# Side-chain replacements in a minibinder against a WXG100 protein

The target was a WXG100 family type VII secretion target from Acidimicrobiia, possibly one domain of the full protein.

Target sequence: MSMYGANPEQLSALGDTLINQVDSVNSIVSSVNGVLNNTMWQGPAKERLADLWTNEFQQTFKSVNESFTNAGKDCRARADELRRVMGVAG

Starting minibinder, 91 residues: SDLDITLEKLRRIARESGSAEAVKEYLREKIEKNAPDDPEDRRGLLNVQRQVFDAVLRHPAGSMDLQVLFLHIFFNFFKKAIEQVNALAAQ

All structures and binding effects described here were predicted by computation, not measured in a laboratory.

The site was mostly helical. Target residues V25, I28, V32, V35, L49, L52, W53, F57, F61 and F68 formed a long hydrophobic surface, accompanied by polar Q21 and S27 and charged R48 and E56. A target loop carried W41 and Q42, just ahead of A45. The binder met this site with its third and fourth helices and the loop between them. Each trial was made on the best design so far, called the parent, and compared with it.

## Trial 1: Q84H

With Q84H, predicted binding was comparable to the parent's. Glutamine in the binder's fourth helix had rested against target R48, and histidine, another polar residue of similar size, did the same. The starting design remained the parent.

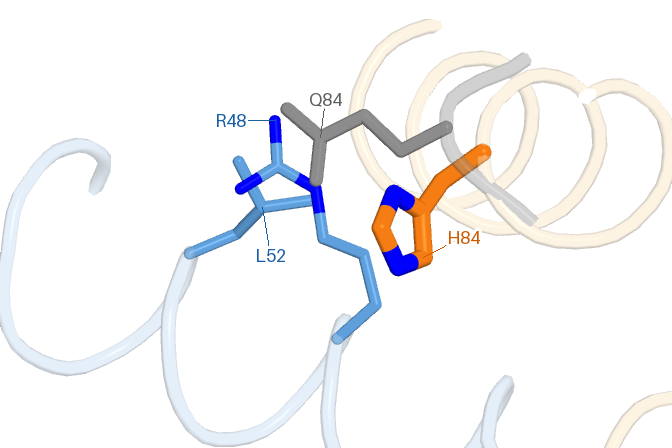
Q84H near target R48 and L52, with the old side chain in gray, the new one in orange and target residues in blue. In every panel, a dashed line is a polar contact in that particular model; some don't hold up in repeat predictions, and the text doesn't count them.

## Trial 2: A81E

Modelling placed A81E below the parent. The alanine, in helix 4, had touched target L49. Glutamate instead met target A45 and formed a salt bridge with R48, while binder D41 lost its packing against A45. The ion pair may not have repaid the cost of bringing a charge into a largely nonpolar spot.

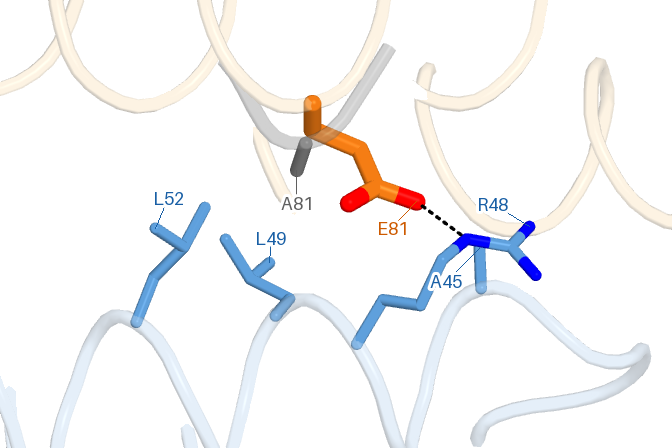
A81E among target A45, R48, L49 and L52.

## Trial 3: G44M

According to the model, G44M probably diminished binding. Glycine in helix 3 had only grazed target W41, whereas methionine lay against it. The added contact did not explain the apparent loss, though there may have been little room for a side chain beside the target loop.

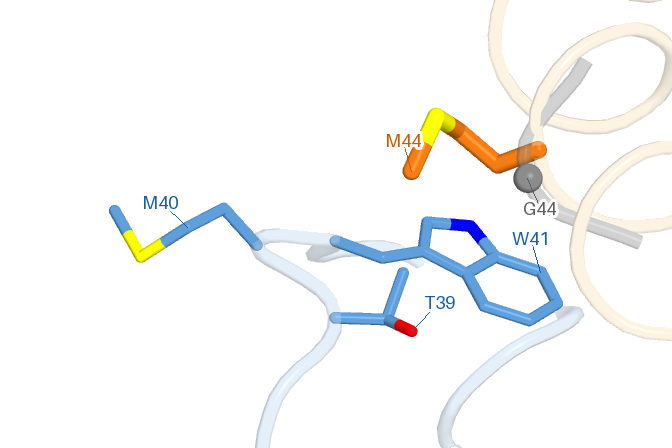
G44M beside target T39, M40 and W41.

## Trial 4: D41W and Q84W

With D41W and Q84W together, binding was expected to be far poorer. Binder D41, in helix 3, had hydrogen-bonded to target W41 and the backbone of A45. Tryptophan still touched A45 but made neither bond, and binder L45, A81 and V85 also lost packing. The tryptophan at position 84 stayed against target R48. The missing hydrogen bonds were a plausible cause, but the replacements could not be judged separately.

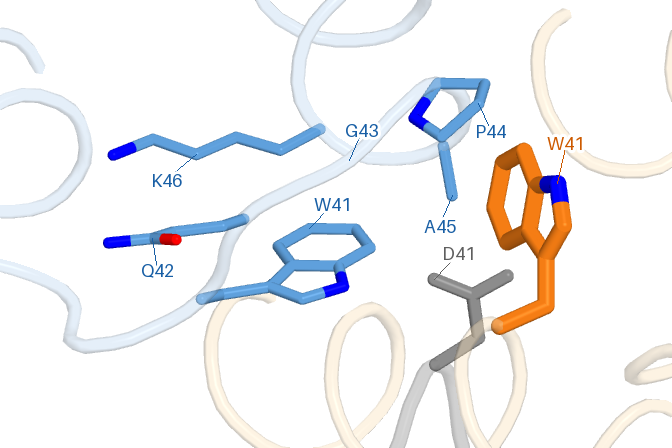
Binder D41W beside target W41, Q42 and A45.

## Trial 5: F77E

The computed ranking put F77E below the parent. From helix 4, phenylalanine had reached target L49, L52, W53 and F57. Glutamate kept only F57 of these and brought its negative charge close to target E56. Lost hydrophobic packing and charge repulsion probably both contributed.

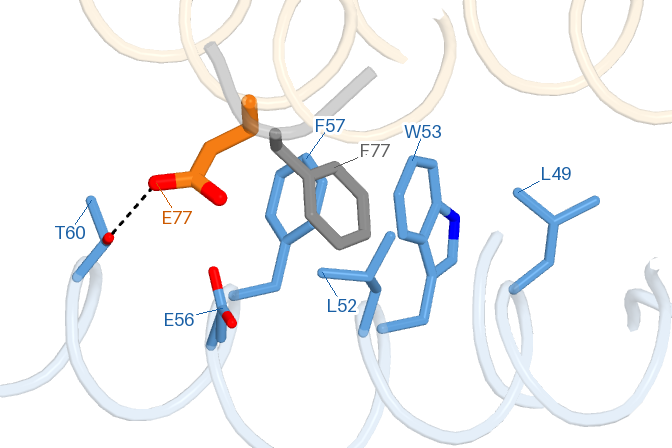
F77E among target L49, L52, W53, E56 and F57.

## Trial 6: D41L and A61K

The model indicated that D41L with A61K greatly diminished binding. No reliable bound arrangement emerged, so the new contacts were unknown. Leucine lacked the carboxylate that binder D41 had offered to target W41 and A45. Binder A61, in the connecting loop, had bonded to target Q21 through its backbone, which made the effect of lysine harder to infer.

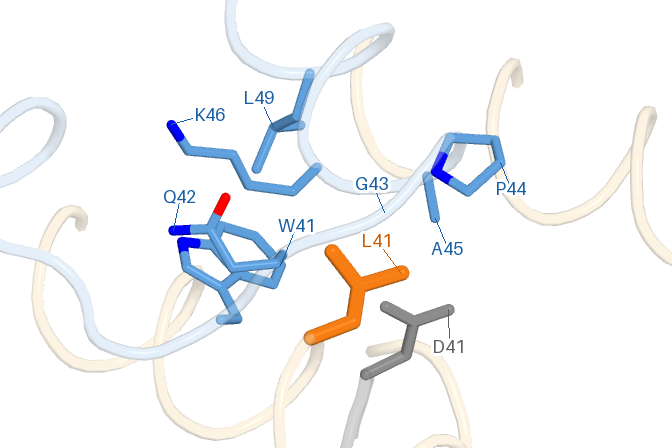
Binder D41L with target W41, Q42, A45 and L49.

## Trial 7: D41F and Q51V

When D41F and Q51V were made in helix 3, predicted binding was much poorer. Again the binder could not be placed with confidence. Phenylalanine had no means of reproducing the aspartate's hydrogen bonds, and valine was shorter and less suited to a helix than the glutamine that had touched target V35. Either could have mattered.

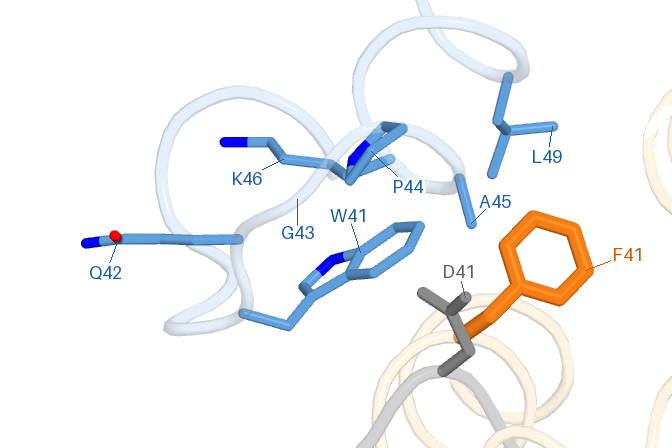
Binder D41F with target W41, Q42, A45 and L49.

## Trial 8: D41G and F77G

Modelling placed D41G with F77G far below the parent. Binder G41 hardly reached target W41, and G77 only brushed target L49, L52 and F57. Binder A61 and L66 also lost their contacts with target Q21. Removing these side chains stripped away polar and hydrophobic interactions at once, and glycine's flexibility may have loosened both helices.

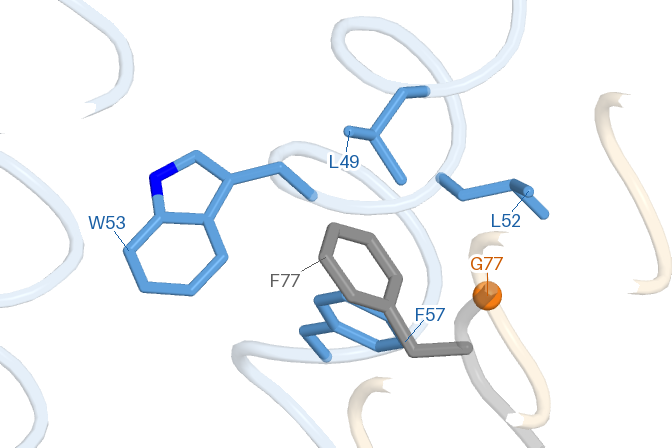
F77G facing target L49, L52, W53 and F57.

## Trial 9: D41L and Q84W

By the model's account, D41L with Q84W sharply weakened binding. The pair replaced the binder's hydrogen-bonding partner for target W41 and A45 and put a bulky ring where glutamine had met target R48. The predicted complex was too uncertain to show what either new side chain did.

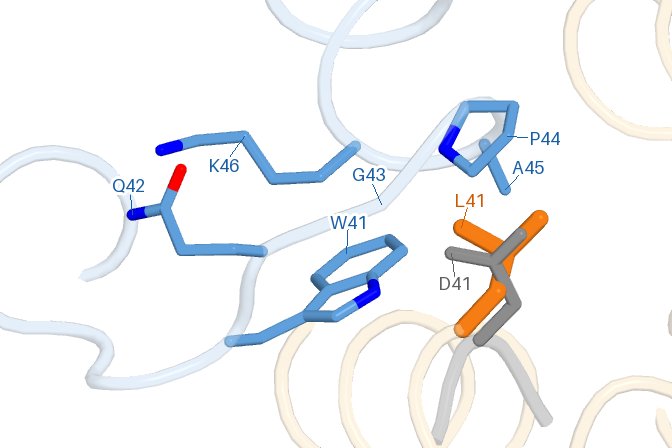
Binder D41L, with the variant laid onto the parent's pose, near target W41, Q42 and A45.

## Trial 10: D41V and F77Y

With D41V and F77Y, binding was expected to be far poorer. Valine touched target A45 without the aspartate's hydrogen bonds. Tyrosine kept target L52 and F57 but lost L49 and W53, perhaps because its hydroxyl was difficult to bury. How much of the decline belonged to each replacement was unresolved.

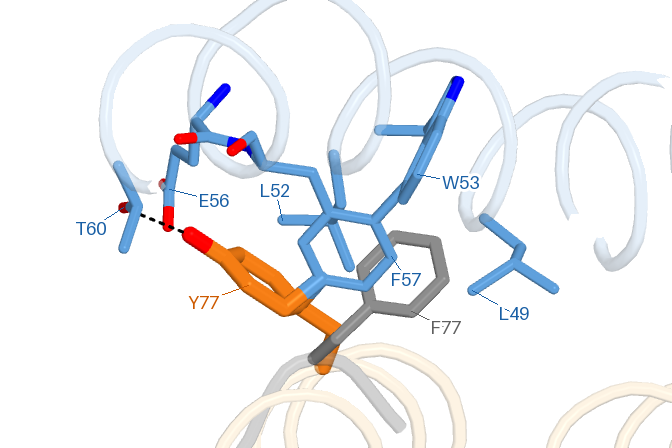
F77Y among target L49, L52, W53 and F57.

## Trial 11: E40W and F77R

The computed ranking put E40W with F77R far below the parent. In helix 3, tryptophan preserved the glutamate's hydrogen bond to the target Q42 backbone and added packing against target W41. Arginine left the phenylalanine's hydrophobic partners for a salt bridge with target E56 and a hydrogen bond to T60. Such polar contacts, which compete with water, may have been a poor exchange for a buried ring.

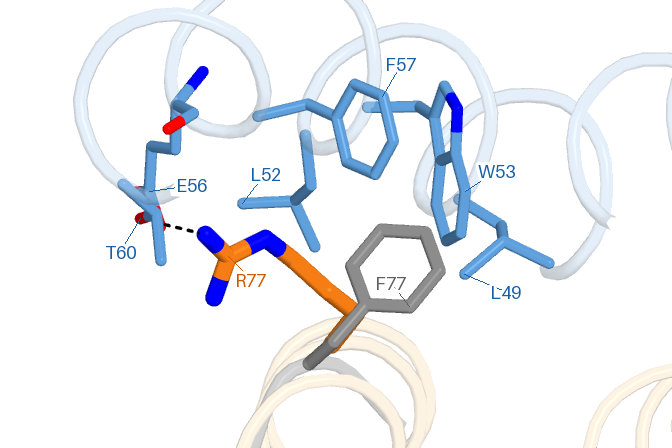
F77R with target L49, W53, E56, F57 and T60.

## Trial 12: D41W and A55T

According to the model, D41W with A55T greatly reduced binding. Tryptophan again met target A45 without hydrogen bonding, and binder V48 lost its contact with target W41. Farther along helix 3, alanine had skimmed target I28 and S31, and threonine skimmed only S31. Suspicion fell on position 41, since every pair that altered it had fared badly, although none isolated it.

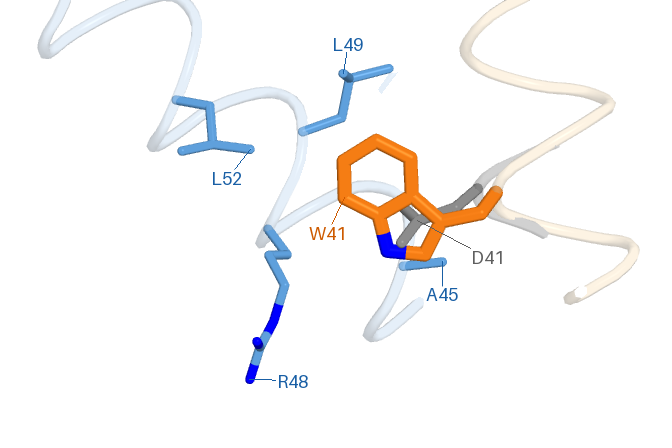
Binder D41W, with the old binder laid onto the new pose, near target A45, R48, L49 and L52.

## Trial 13: V56R and I73V

When V56R and I73V were made, predicted binding was about the same. Arginine in helix 3 leaned on target I28, which valine had scarcely reached. In helix 4, the shorter V73 retained the isoleucine's contact with target F61, and binder K80 gained one with target F57. The extra contacts brought no clear net benefit, and the starting design stayed the parent.

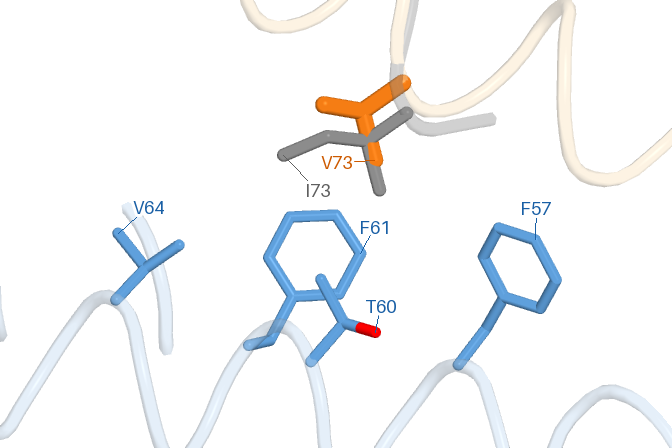
I73V near target F57, T60, F61 and V64.

## Trial 14: L45P and F70V

Modelling placed L45P with F70V far below the parent. Proline kept the leucine's contact with target W41 and added target A45, but binder D41 lost its hydrogen bond to W41. In helix 4, valine retained target F61 while giving up V25 and F68. Proline, which cannot donate a backbone hydrogen bond, may have distorted helix 3, but this trial could not separate that from the lost packing.

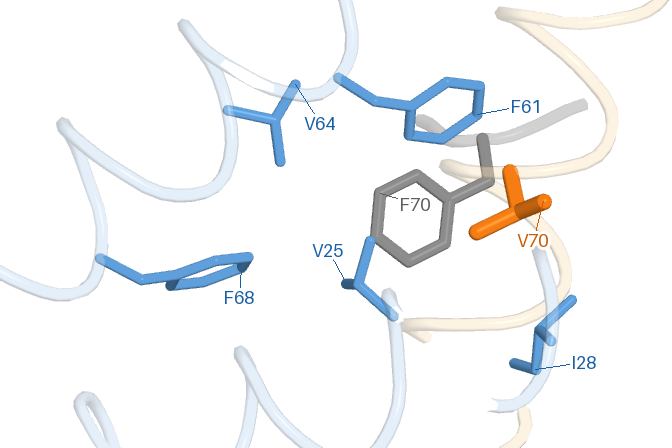
F70V with target V25, I28, F61, V64 and F68.

## Trial 15: G44S and F74Y

The model suggested that G44S with F74Y probably diminished binding. Serine settled against target W41 and bonded to the Q42 backbone. In helix 4, F74 had contacted target I28, V32, W53 and F61, whereas tyrosine met V32 and F57. Binder F77 also lost target L49. The hydroxyl may have displaced the ring from its nonpolar seat, or serine may have crowded the target loop.

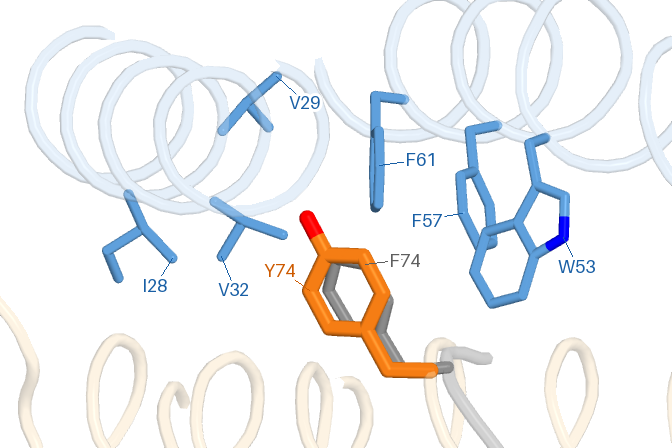
F74Y among target I28, V32, W53, F57 and F61.

## Trial 16: F77M and A81F

With F77M and A81F, predicted binding was better, and this variant became the parent. Methionine kept target L49, W53 and F57, losing L52. One helical turn away, alanine had touched only target L49, but phenylalanine spanned W41, A45, R48 and L49. Binder Q84 gained a hydrogen bond to target R48 and I73 reached target T60, while V85 lost target A45.

The new ring plausibly filled space that alanine had left empty, with flexible methionine keeping the adjacent patch covered. The gain belonged to the pair, as neither was tried alone.

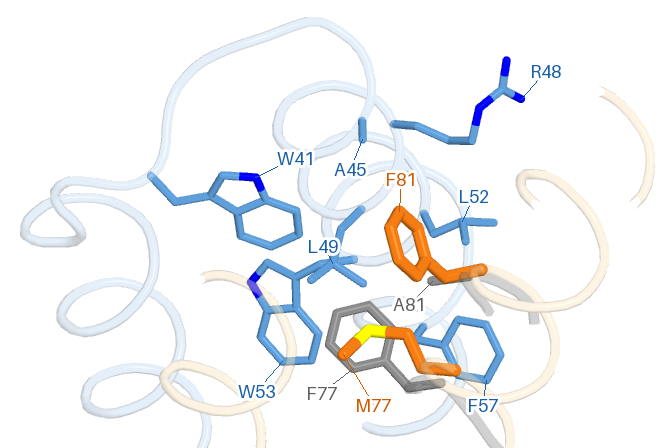
F77M and A81F against target W41, A45, R48, L49, L52, W53 and F57.

## Trial 17: Q84Y

The computed ranking put Q84Y level with the new parent. Tyrosine both lay against target R48 and hydrogen-bonded to it, just as glutamine had. The larger side chain apparently did the same job, and it was not carried forward.

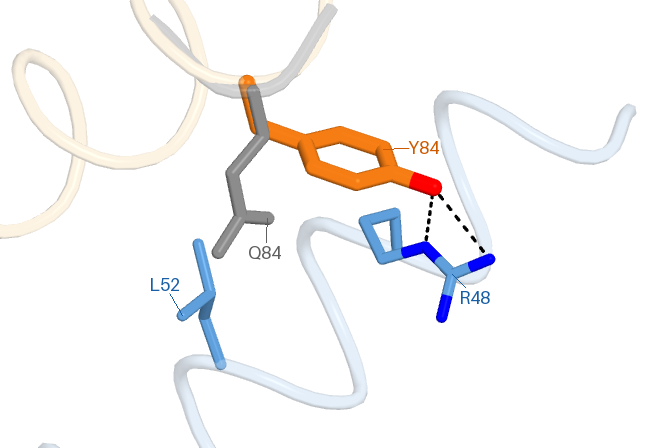
Q84Y near target R48 and L52.

## Trial 18: G44I

By the model's account, G44I greatly weakened binding. Isoleucine pressed against target W41 and A45, where glycine had made only glancing contact with W41. Binder D41 lost its hydrogen bond to W41 and its packing against A45, forming a salt bridge with target R48 instead. Binder V48 moved from target V35 to L49. The branched side chain seemed to act as a wedge that shifted helix 3, and glycine was retained.

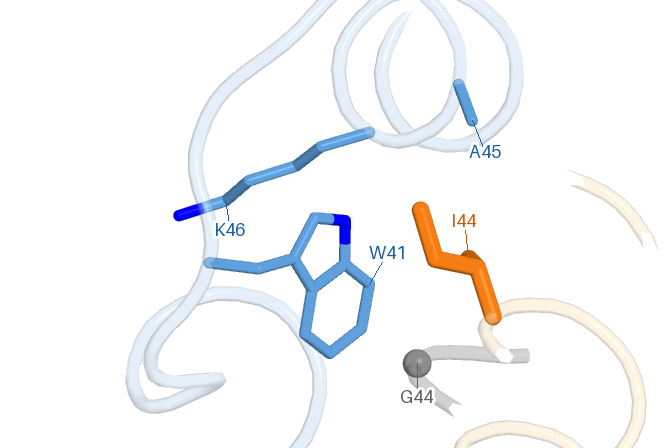
G44I beside target W41, A45 and K46.

## Trial 19: F70V

When F70V was made alone, predicted binding improved, and the replacement was kept. In this parent, F70 had contacted target V25, I28, F61 and V64. Valine touched only F61, so the contacts did not explain the gain. The result pointed toward L45P as the trouble in trial 14, although the two trials had different parents.

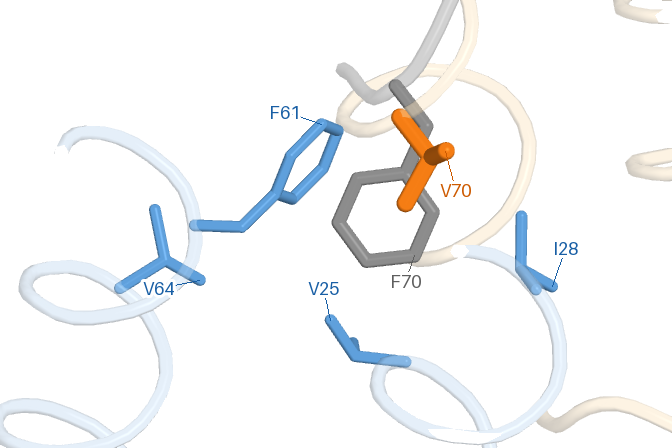
F70V with target V25, I28, F61 and V64.

## The final design: F70V, F77M and A81F

The best design overall carried F70V, F77M and A81F, all in helix 4. It was predicted to bind far better than the start, with a confidently modelled interface.

Final sequence: SDLDITLEKLRRIARESGSAEAVKEYLREKIEKNAPDDPEDRRGLLNVQRQVFDAVLRHPAGSMDLQVLVLHIFFNMFKKFIEQVNALAAQ

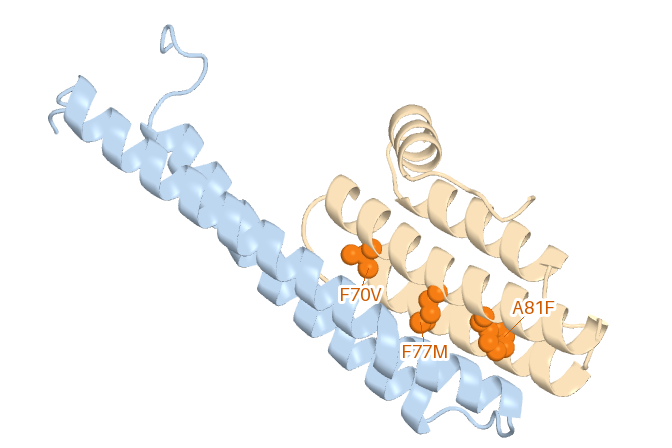
The final complex, with the target in pale blue, the binder in pale orange and side chains that differ from the start as orange spheres.

## What this target wants from a binder

The predictions favored a hydrophobic face on binder helix 4. F74 sat among target I28, V32, W53 and F61, while M77 and F81 together covered the surface from target F57 and W53 to L49 and W41. Glutamate at binder position 77 or 81 was unfavorable, even with a salt bridge at 81. Pairs containing glycine, arginine or tyrosine at 77 also lost ground, as probably did the pair with tyrosine at 74. More bulk was not always preferred, since valine outranked phenylalanine at 70 once M77 and F81 were present.

On helix 3, the predictions favored aspartate at 41, hydrogen-bonded to target W41, though that position was only ever changed in pairs. They also favored glycine at 44, where added side chains made more contact but ranked probably or far lower. Binder L45, V48 and V52 supplied nonpolar packing against target W41, V35 and V32, and proline at 45 looked best avoided.

Polar contacts completed the modelled interface, with binder H59 meeting target S27, K80 meeting target E56 and Q84 meeting target R48. Position 84 accepted histidine or tyrosine with little predicted change, so it appeared to offer some freedom of choice.